Side-chain recognition between a minibinder and a WD40 repeat-like protein

The target is a transducin/WD40 repeat-like superfamily protein from flowering plants (Mesangiospermae), possibly a single domain of it. The binder is a 74-residue minibinder. All structures and binding effects here are computed and would need experiments to confirm them.

Target sequence: MRPPTARGSCSAGRLPHSPSAPSPPAPRGSGSATSSSREEFDTYDPKENSSLLPYLRKRSEIIEIVGARDIIFALSQLGVCAAFSRVTNQRICFLNGSPDEVIRSLFYNKNNDSLITVSVYGSENFSALRCRTTRIEYIRRGKPDAGFPLFETESLRWPGFVEFDDVNGKVLTYSAQDSTYKVFDLKNYTLLYTISDKDVQEIKI

Starting design: MRIIVEIERINRDTGDVDVVIREVPDEETANDILNAVYEQYLARPEFNYIVTIRIIDDDGREHELVFRFRRPDQ

Here is the predicted structure of the unmutated complex.
């Protein structure tokens, strides 16, 4: 279940269900006390009776496009982000570092010419937001793994969040575990101040 | 019911294998992971993938779905 989003906040949680594809039914085994079943799908040797094909979506909607100099980032509904060169019109690379990474949002930080990705990971049951920053120069070279994590001391578990405020040069995080808001400098990611939730009704950036 | 997703990513050029195994809360989550991997496969010709979804019902019966995303050898 996904909470209502306000103003493009990125929250820890499950990916939205795709509205253009039906949910496939649960596989059904042979159904006895000792029975187990195995069904296989193989792109190299597809079988005529492929009961698993309905589990595969034929297309993925682009939900966010971010421009950064000569690069365009396209984020799909399934959390896969590709970087494209405006100069060559070719894909440079994918930003996803592991197969279980689901990128939830992107932010181009003009202050240091970097791209911030906000992701959740299947290995963590999509329970916490993980932020990474990567300089555009490395992405242009096809090396998105040259980036580094941000806010590592923050476990932004549901319903925690992170918001980037380009106008005021700030990053706002909320830790539900600590009931605490933190404000960081967008230019260098240093902590500026901490605000207890009990002292605050709502913070708008 | 328990649902376990295993993802193998095989680099076709080096033979390197990355494996991730995790329990997920429901079938929708498993399906979303599957399709994120499929999208990566379609776009990344250097990798083959195997996604195995094991569904263990309350009776202990196992249902295994195996998706092999692979290309012919060169």
């Amino acid at each position: 279940m996904r909470p209502p989003t306000a103003r493009g906040s990125c929250s820890a949680g499950r990916l939205p269900h795709s509205p253009s594809a039906p949910s496939p039914p649960a596989p059904r085994g042979s159904g006895s006390a000792t029975s187990s079943s195995r069904e296989e799908f193989d792109t190299y040797d597809p079988k005529e009776n492929s009961s698993l094909l309905p589990y595969l979506r034929k297309r993925s909607e682009i939900i966010e496009i971010v421009g950064a100099r000569d690069i365009i980032f396209a984020l799909s509904q399934l959390g896969v982000c590709a970087a494209f060169s405006r100069v060559t019109n070719q894909r440079i690379c994918f930003l996803n570092g592991s197969p279980d990474e689901v990128i939830r949002s992107l932010f181009y930080n003009k202050n240091n010419d970097s791209l911030i990705t906000v992701s959740v990971y299947g290995s963590e049951n999509f329970s916490a937001l993980r932020c990474r920053t990567t300089r555009i120069e490395y992405i242009r070279r096809g090396k998105p793994d040259a980036g580094f994590p941000l806010f590592e001391t923050e476990s932004l578990r549901w319903p925690g969040f992170v918001e980037f405020d380009d106008v005021n040069g700030k990053v706002l995080t909320y830790s539900a575990q600590d009931s605490t808001y933190k404000v960081f400098d967008l230019k260098n990611y240093t902590l500026l101040y901490t605000i207890s939730d009990k002292d605050v009704q709502e913070i708008k950036i | 019911m328990r649902i376990i997703v295993e993802i193998e990513r095989i680099n076709r050029d080096t033979g390197d294998v990355d494996v991730v195994i995790r329990e997920v809360p429901d079938e929708e989550t498993a399906n979303d992971i599957l399709n994120a991997v499929y999208e990566q496969y379609l776009a990344r010709p250097e990798f083959n993938y195997i996604v195995t979804i094991r569904i263990i019902d309350d009776d202990g019966r196992e249902h295994e779905l195996v998706f092999r995303f692979r290309r012919p050898d060169q």

The binder's fourth strand pairs with target residues Ser37 to Thr43 through backbone hydrogen bonds, setting its Phe67 and Phe69 against target Phe41 and Leu56. The binder's helix runs past target Leu56, Arg57, Val80 and Phe94, while its second strand meets the target loop at Gly122 and Ser123. Each mutant is built on and compared with the reference, the best binder so far.

1. Leu34Phe + Glu39Asp + Leu65Phe ranks lower than the starting design. In the reference, the two leucines rest on the target's Leu52, Tyr55 and Leu56 patch, and binder Glu39 hydrogen-bonds to target Ser76. Larger rings may crowd the patch, or aspartate may fall short, but the mutant has no reliable pose to show which.

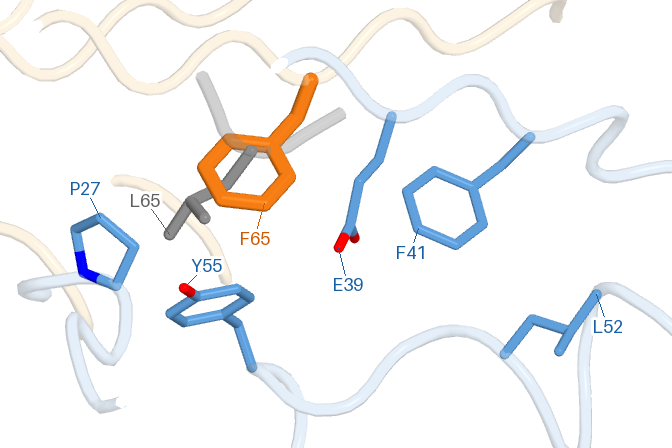
Leu65Phe, with the old side chain gray, the new one orange, and target residues including Leu52 and Tyr55 blue. Each close-up shows one of several predicted models, with close polar atoms joined by dashes; a bond that most other predictions lack is treated as absent in the text.

2. With Leu34Trp + Tyr38Trp, predicted affinity falls. Both original side chains lie against target Leu56. Two indoles may be too bulky there, although the mutant's placement is too uncertain to tell.

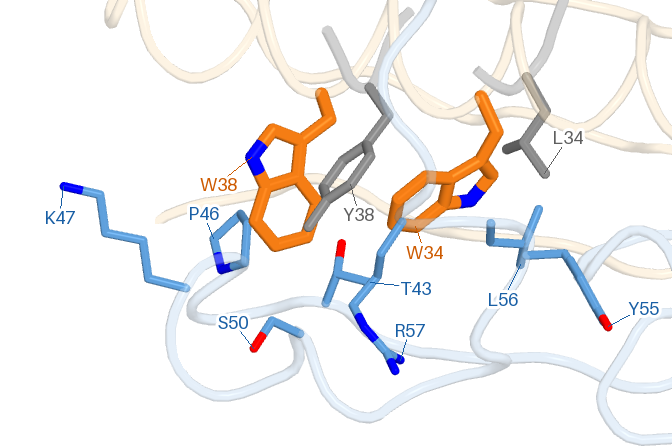
Leu34Trp and Tyr38Trp near target Tyr55, Leu56 and Arg57.

3. Thr29His + Leu65Gln + Pro72Lys comes out ahead in the prediction and becomes the reference. Binder His29 and Lys72 keep their predecessors' contacts with target Phe126 and Tyr44, respectively. Binder Gln65 retains target Leu52 but leaves Tyr55 and Glu39, and that glutamate now hydrogen-bonds to binder His63. No single substitution can be credited.

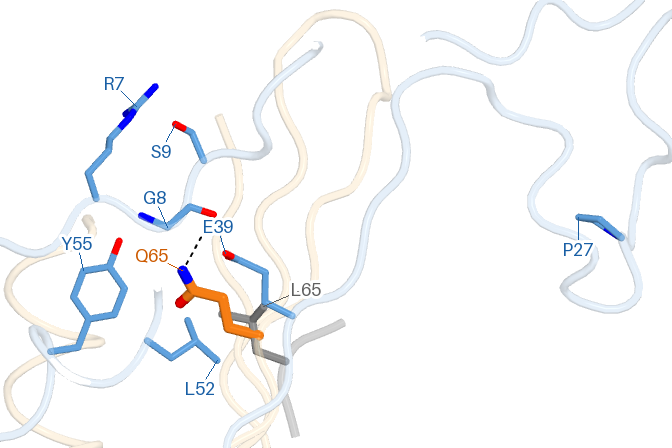
Leu65Gln beside target Glu39, Leu52 and Tyr55.

4. Arg22Tyr + His63Arg outperforms the reference in silico and is carried forward. Binder Tyr22 gives up arginine's hydrogen bonds but stays against target Gly122 and Ser123, adding Asp100 and Phe126. Binder Arg63 loses histidine's hydrogen bonds to target Ser37 and Glu39. Broader aromatic packing may outweigh these losses, though neither change is tested alone.

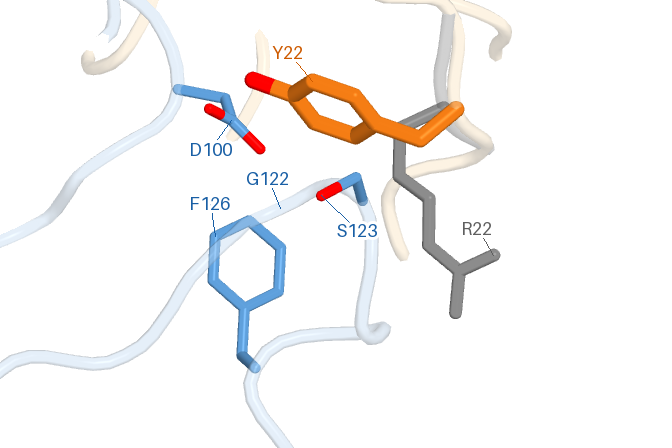
Arg22Tyr with target Asp100, Gly122, Ser123 and Phe126, the old binder laid onto the new pose.

5. For Glu64Asp + Phe67Leu, predicted affinity is far lower. Binder Glu64 normally forms a salt bridge with target Arg38, and binder Phe67 nestles among target Phe41, Leu52, Tyr55 and Leu56. Shrinking both plausibly loosens the paired strand, but no dependable structure emerges.

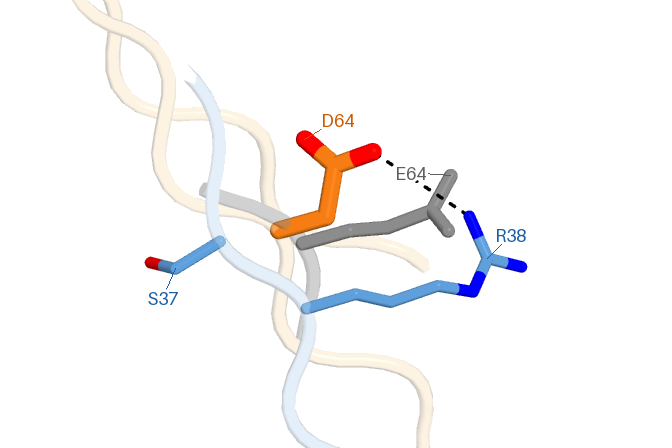
Glu64Asp next to target Ser37 and Arg38.

6. Tyr38Gln + Arg44Lys ranks far lower. Binder Gln38 still touches target Leu56 and bonds to the backbone of target Arg57. Binder Lys44 trades packing on target Phe94 for a hydrogen bond to the backbone of target Asn96. The new polar contacts apparently fail to repay the lost packing surface.

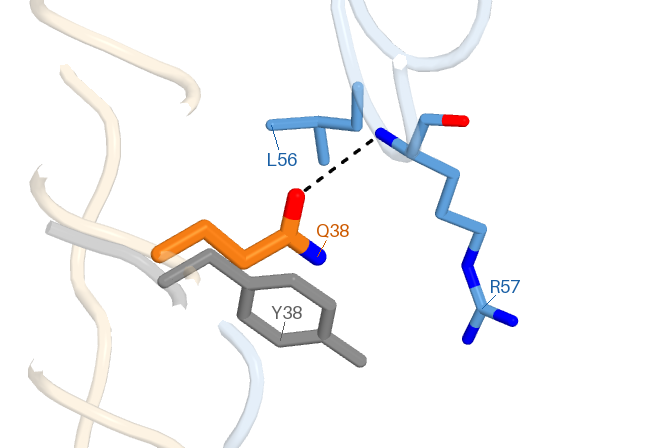
Tyr38Gln beside target Leu56 and Arg57.

7. Glu27Tyr + Glu28Tyr + Asn31Ile comes out far behind in the prediction. In the reference, binder Glu27 has no stable partner, Glu28 only grazes target Arg14, and Asn31 brushes target Tyr55 and Arg57. Such light contacts do not explain the drop, and the mutant cannot be placed with confidence.

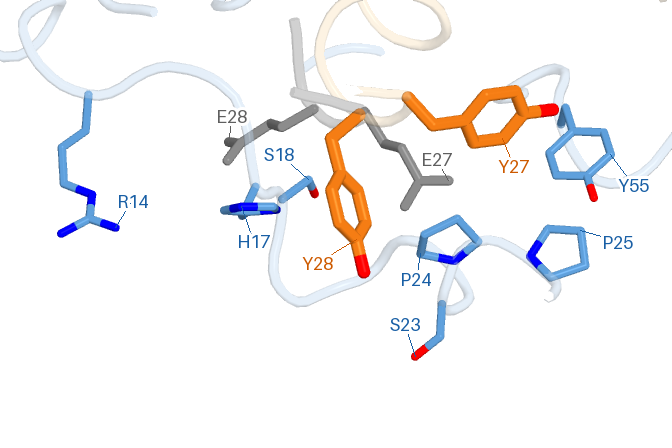
Glu27Tyr and Glu28Tyr near target Arg14, Ser23 and Pro24.

8. Phe67Trp underperforms in silico. The indole keeps target Phe41, Tyr55 and Leu56 but loses Leu52, and binder Asp32 loses its salt bridge to target Arg57. The larger ring seems to fit less well and to disturb the neighbouring helix.

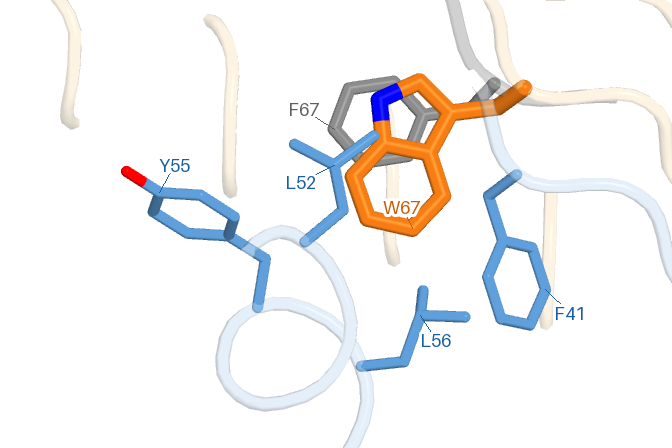
Phe67Trp among target Phe41, Leu52, Tyr55 and Leu56.

9. With Ala36Val, predicted affinity rises sharply, and this mutant becomes the reference. The helix alanine scarcely reaches target Leu78 and Val80, whereas valine packs against target Val102, probably filling a hydrophobic gap. Contacts also shift elsewhere: binder Pro25 and His29 gain target Asn125, while binder Tyr22 and Val24 leave target Phe126.

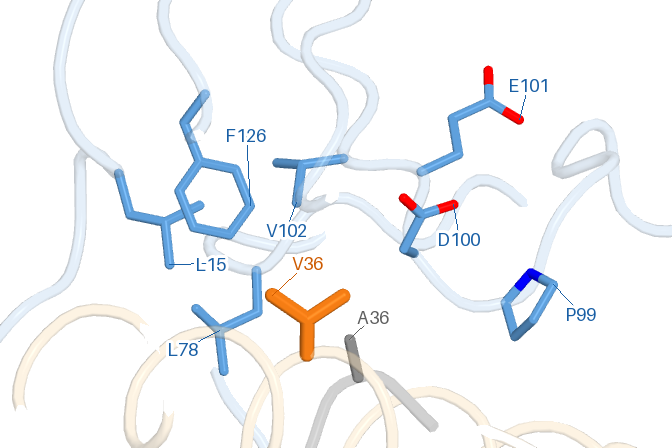
Ala36Val with target Leu78, Val102 and Phe126.

10. Arg70Glu ranks far lower. This loop arginine forms a salt bridge with target Asp42 and leans on target Tyr44. Glutamate loses both and puts a negative charge beside the aspartate, so repulsion is a likely cause.

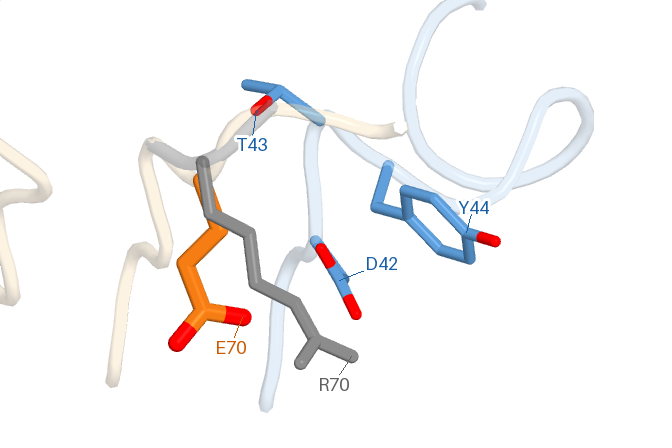
Arg70Glu beside target Asp42, Thr43 and Tyr44.

11. Glu39Ile brings a steep fall in predicted affinity. In the reference, this helix glutamate hydrogen-bonds to target Ser60 and Ser76. Isoleucine still touches target Arg59, Ser60 and Val80 but cannot make those bonds, suggesting that packing alone is insufficient here.

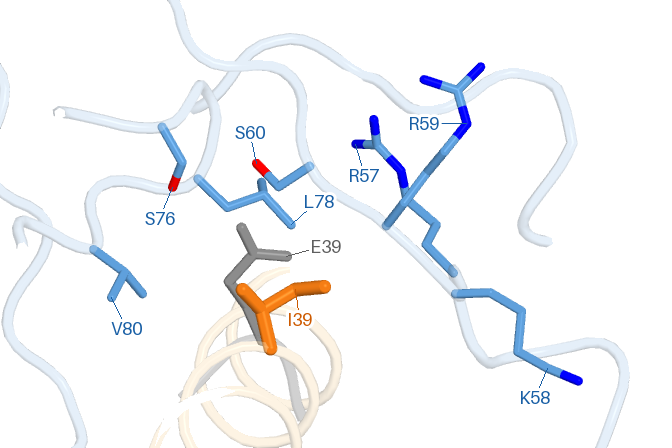
Glu39Ile among target Arg59, Ser60, Ser76 and Val80.

12. Gln65Leu leaves predicted affinity about the same, and the reference keeps glutamine. The restored leucine regains target Glu39 and Tyr55 in place of Pro24, and both side chains touch target Leu52. In this background, the position accepts either.

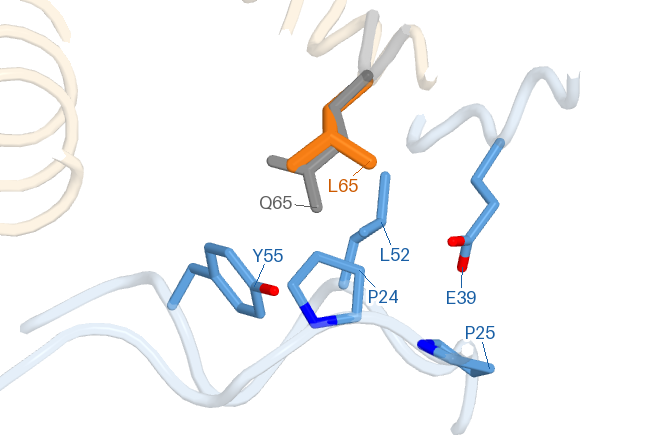
Gln65Leu near target Pro24, Glu39, Leu52 and Tyr55.

13. Ile55Met + Arg63Lys ranks about level with the reference and is not retained. Methionine lets go of target Pro24, while lysine moves the contacts of binder position 63 from target Pro25 and Pro27 to Arg28. The exact contacts along this target loop appear to matter little.

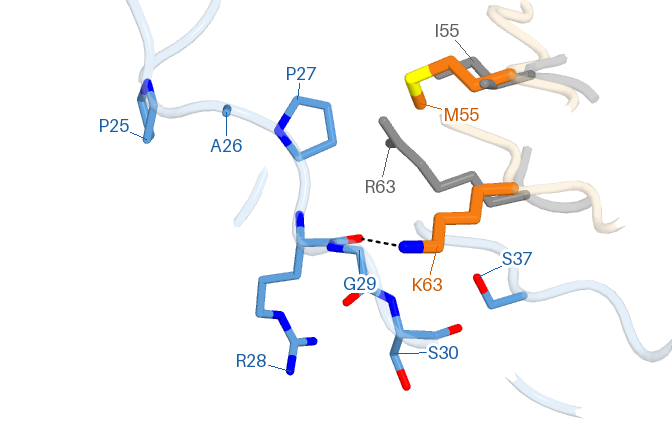
Ile55Met and Arg63Lys by target Pro25, Pro27 and Arg28.

14. Tyr22Arg + Glu39Lys + Arg44Tyr underperforms by a wide margin in silico. The replaced residues meet target Gly122 and Ser123, Ser60 and Ser76, and Phe94 and Asn96, respectively. Lysine near target Arg59 may be repelled, but with three changes and no trustworthy pose, the cause stays open.

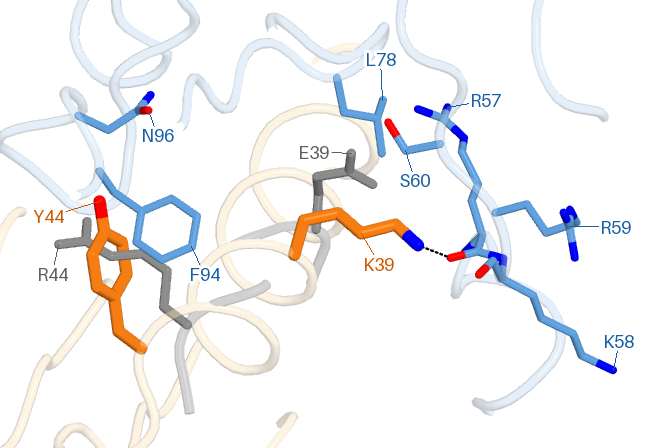
Glu39Lys and Arg44Tyr with target Arg59, Ser60, Phe94 and Asn96.

15. For Gln40Asn + Val66Asp + Arg68His, predicted affinity is much lower. The shorter binder Asn40 loses hydrogen bonds to the backbone of target Pro99 and Glu101. Histidine drops the salt bridge to target Glu40, which now touches the acidic binder Asp66. Strand pairing survives, so these side-chain changes probably account for the loss.

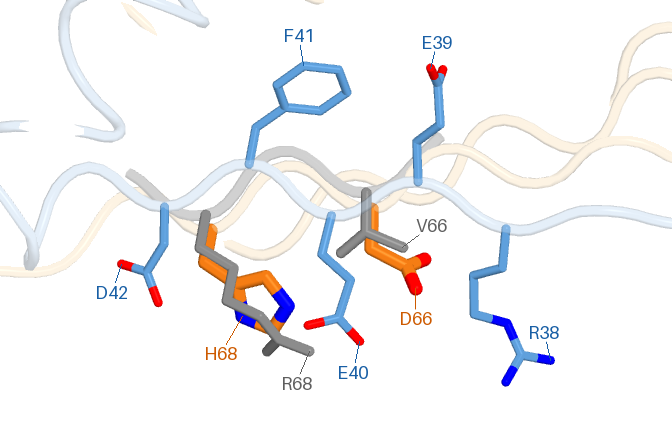
Val66Asp and Arg68His opposite target Arg38, Glu40 and Asp42.

The best design overall is mutant 9, which ranks far higher than the start and carries Arg22Tyr + Thr29His + Ala36Val + His63Arg + Leu65Gln + Pro72Lys.

Final design: MRIIVEIERINRDTGDVDVVIYEVPDEEHANDILNVVYEQYLARPEFNYIVTIRIIDDDGREREQVFRFRRKDQ

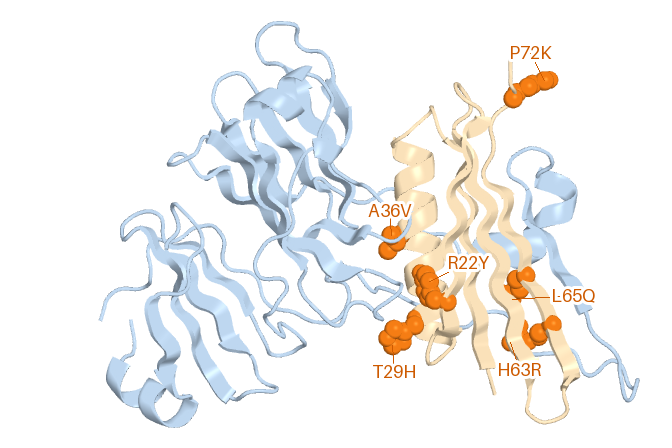
The final complex, with the target pale blue, the binder pale orange, and side chains that differ from the start as orange spheres.

The predictions favor a binder that pairs a strand with target Ser37 to Thr43 and lays a closely fitted helix alongside. Single substitutions give the clearest preferences: valine over alanine at binder position 36 against target Val102, a hydrogen-bonding glutamate at 39 for target Ser60 and Ser76, phenylalanine over tryptophan at 67 in the hydrophobic patch, and arginine at 70 opposite target Asp42.

Combined substitutions less firmly support binder Tyr22, Tyr38 and Arg44 for packing, Gln40 for hydrogen bonds, and Glu64 and Arg68 for salt bridges. Binder positions 55, 63 and 65 tolerate some variation. The predictions disfavor added bulk around target Leu56, acidic side chains facing target Glu40 or Asp42, and hydrophobic replacements at binder position 39 or, together, at 27, 28 and 31.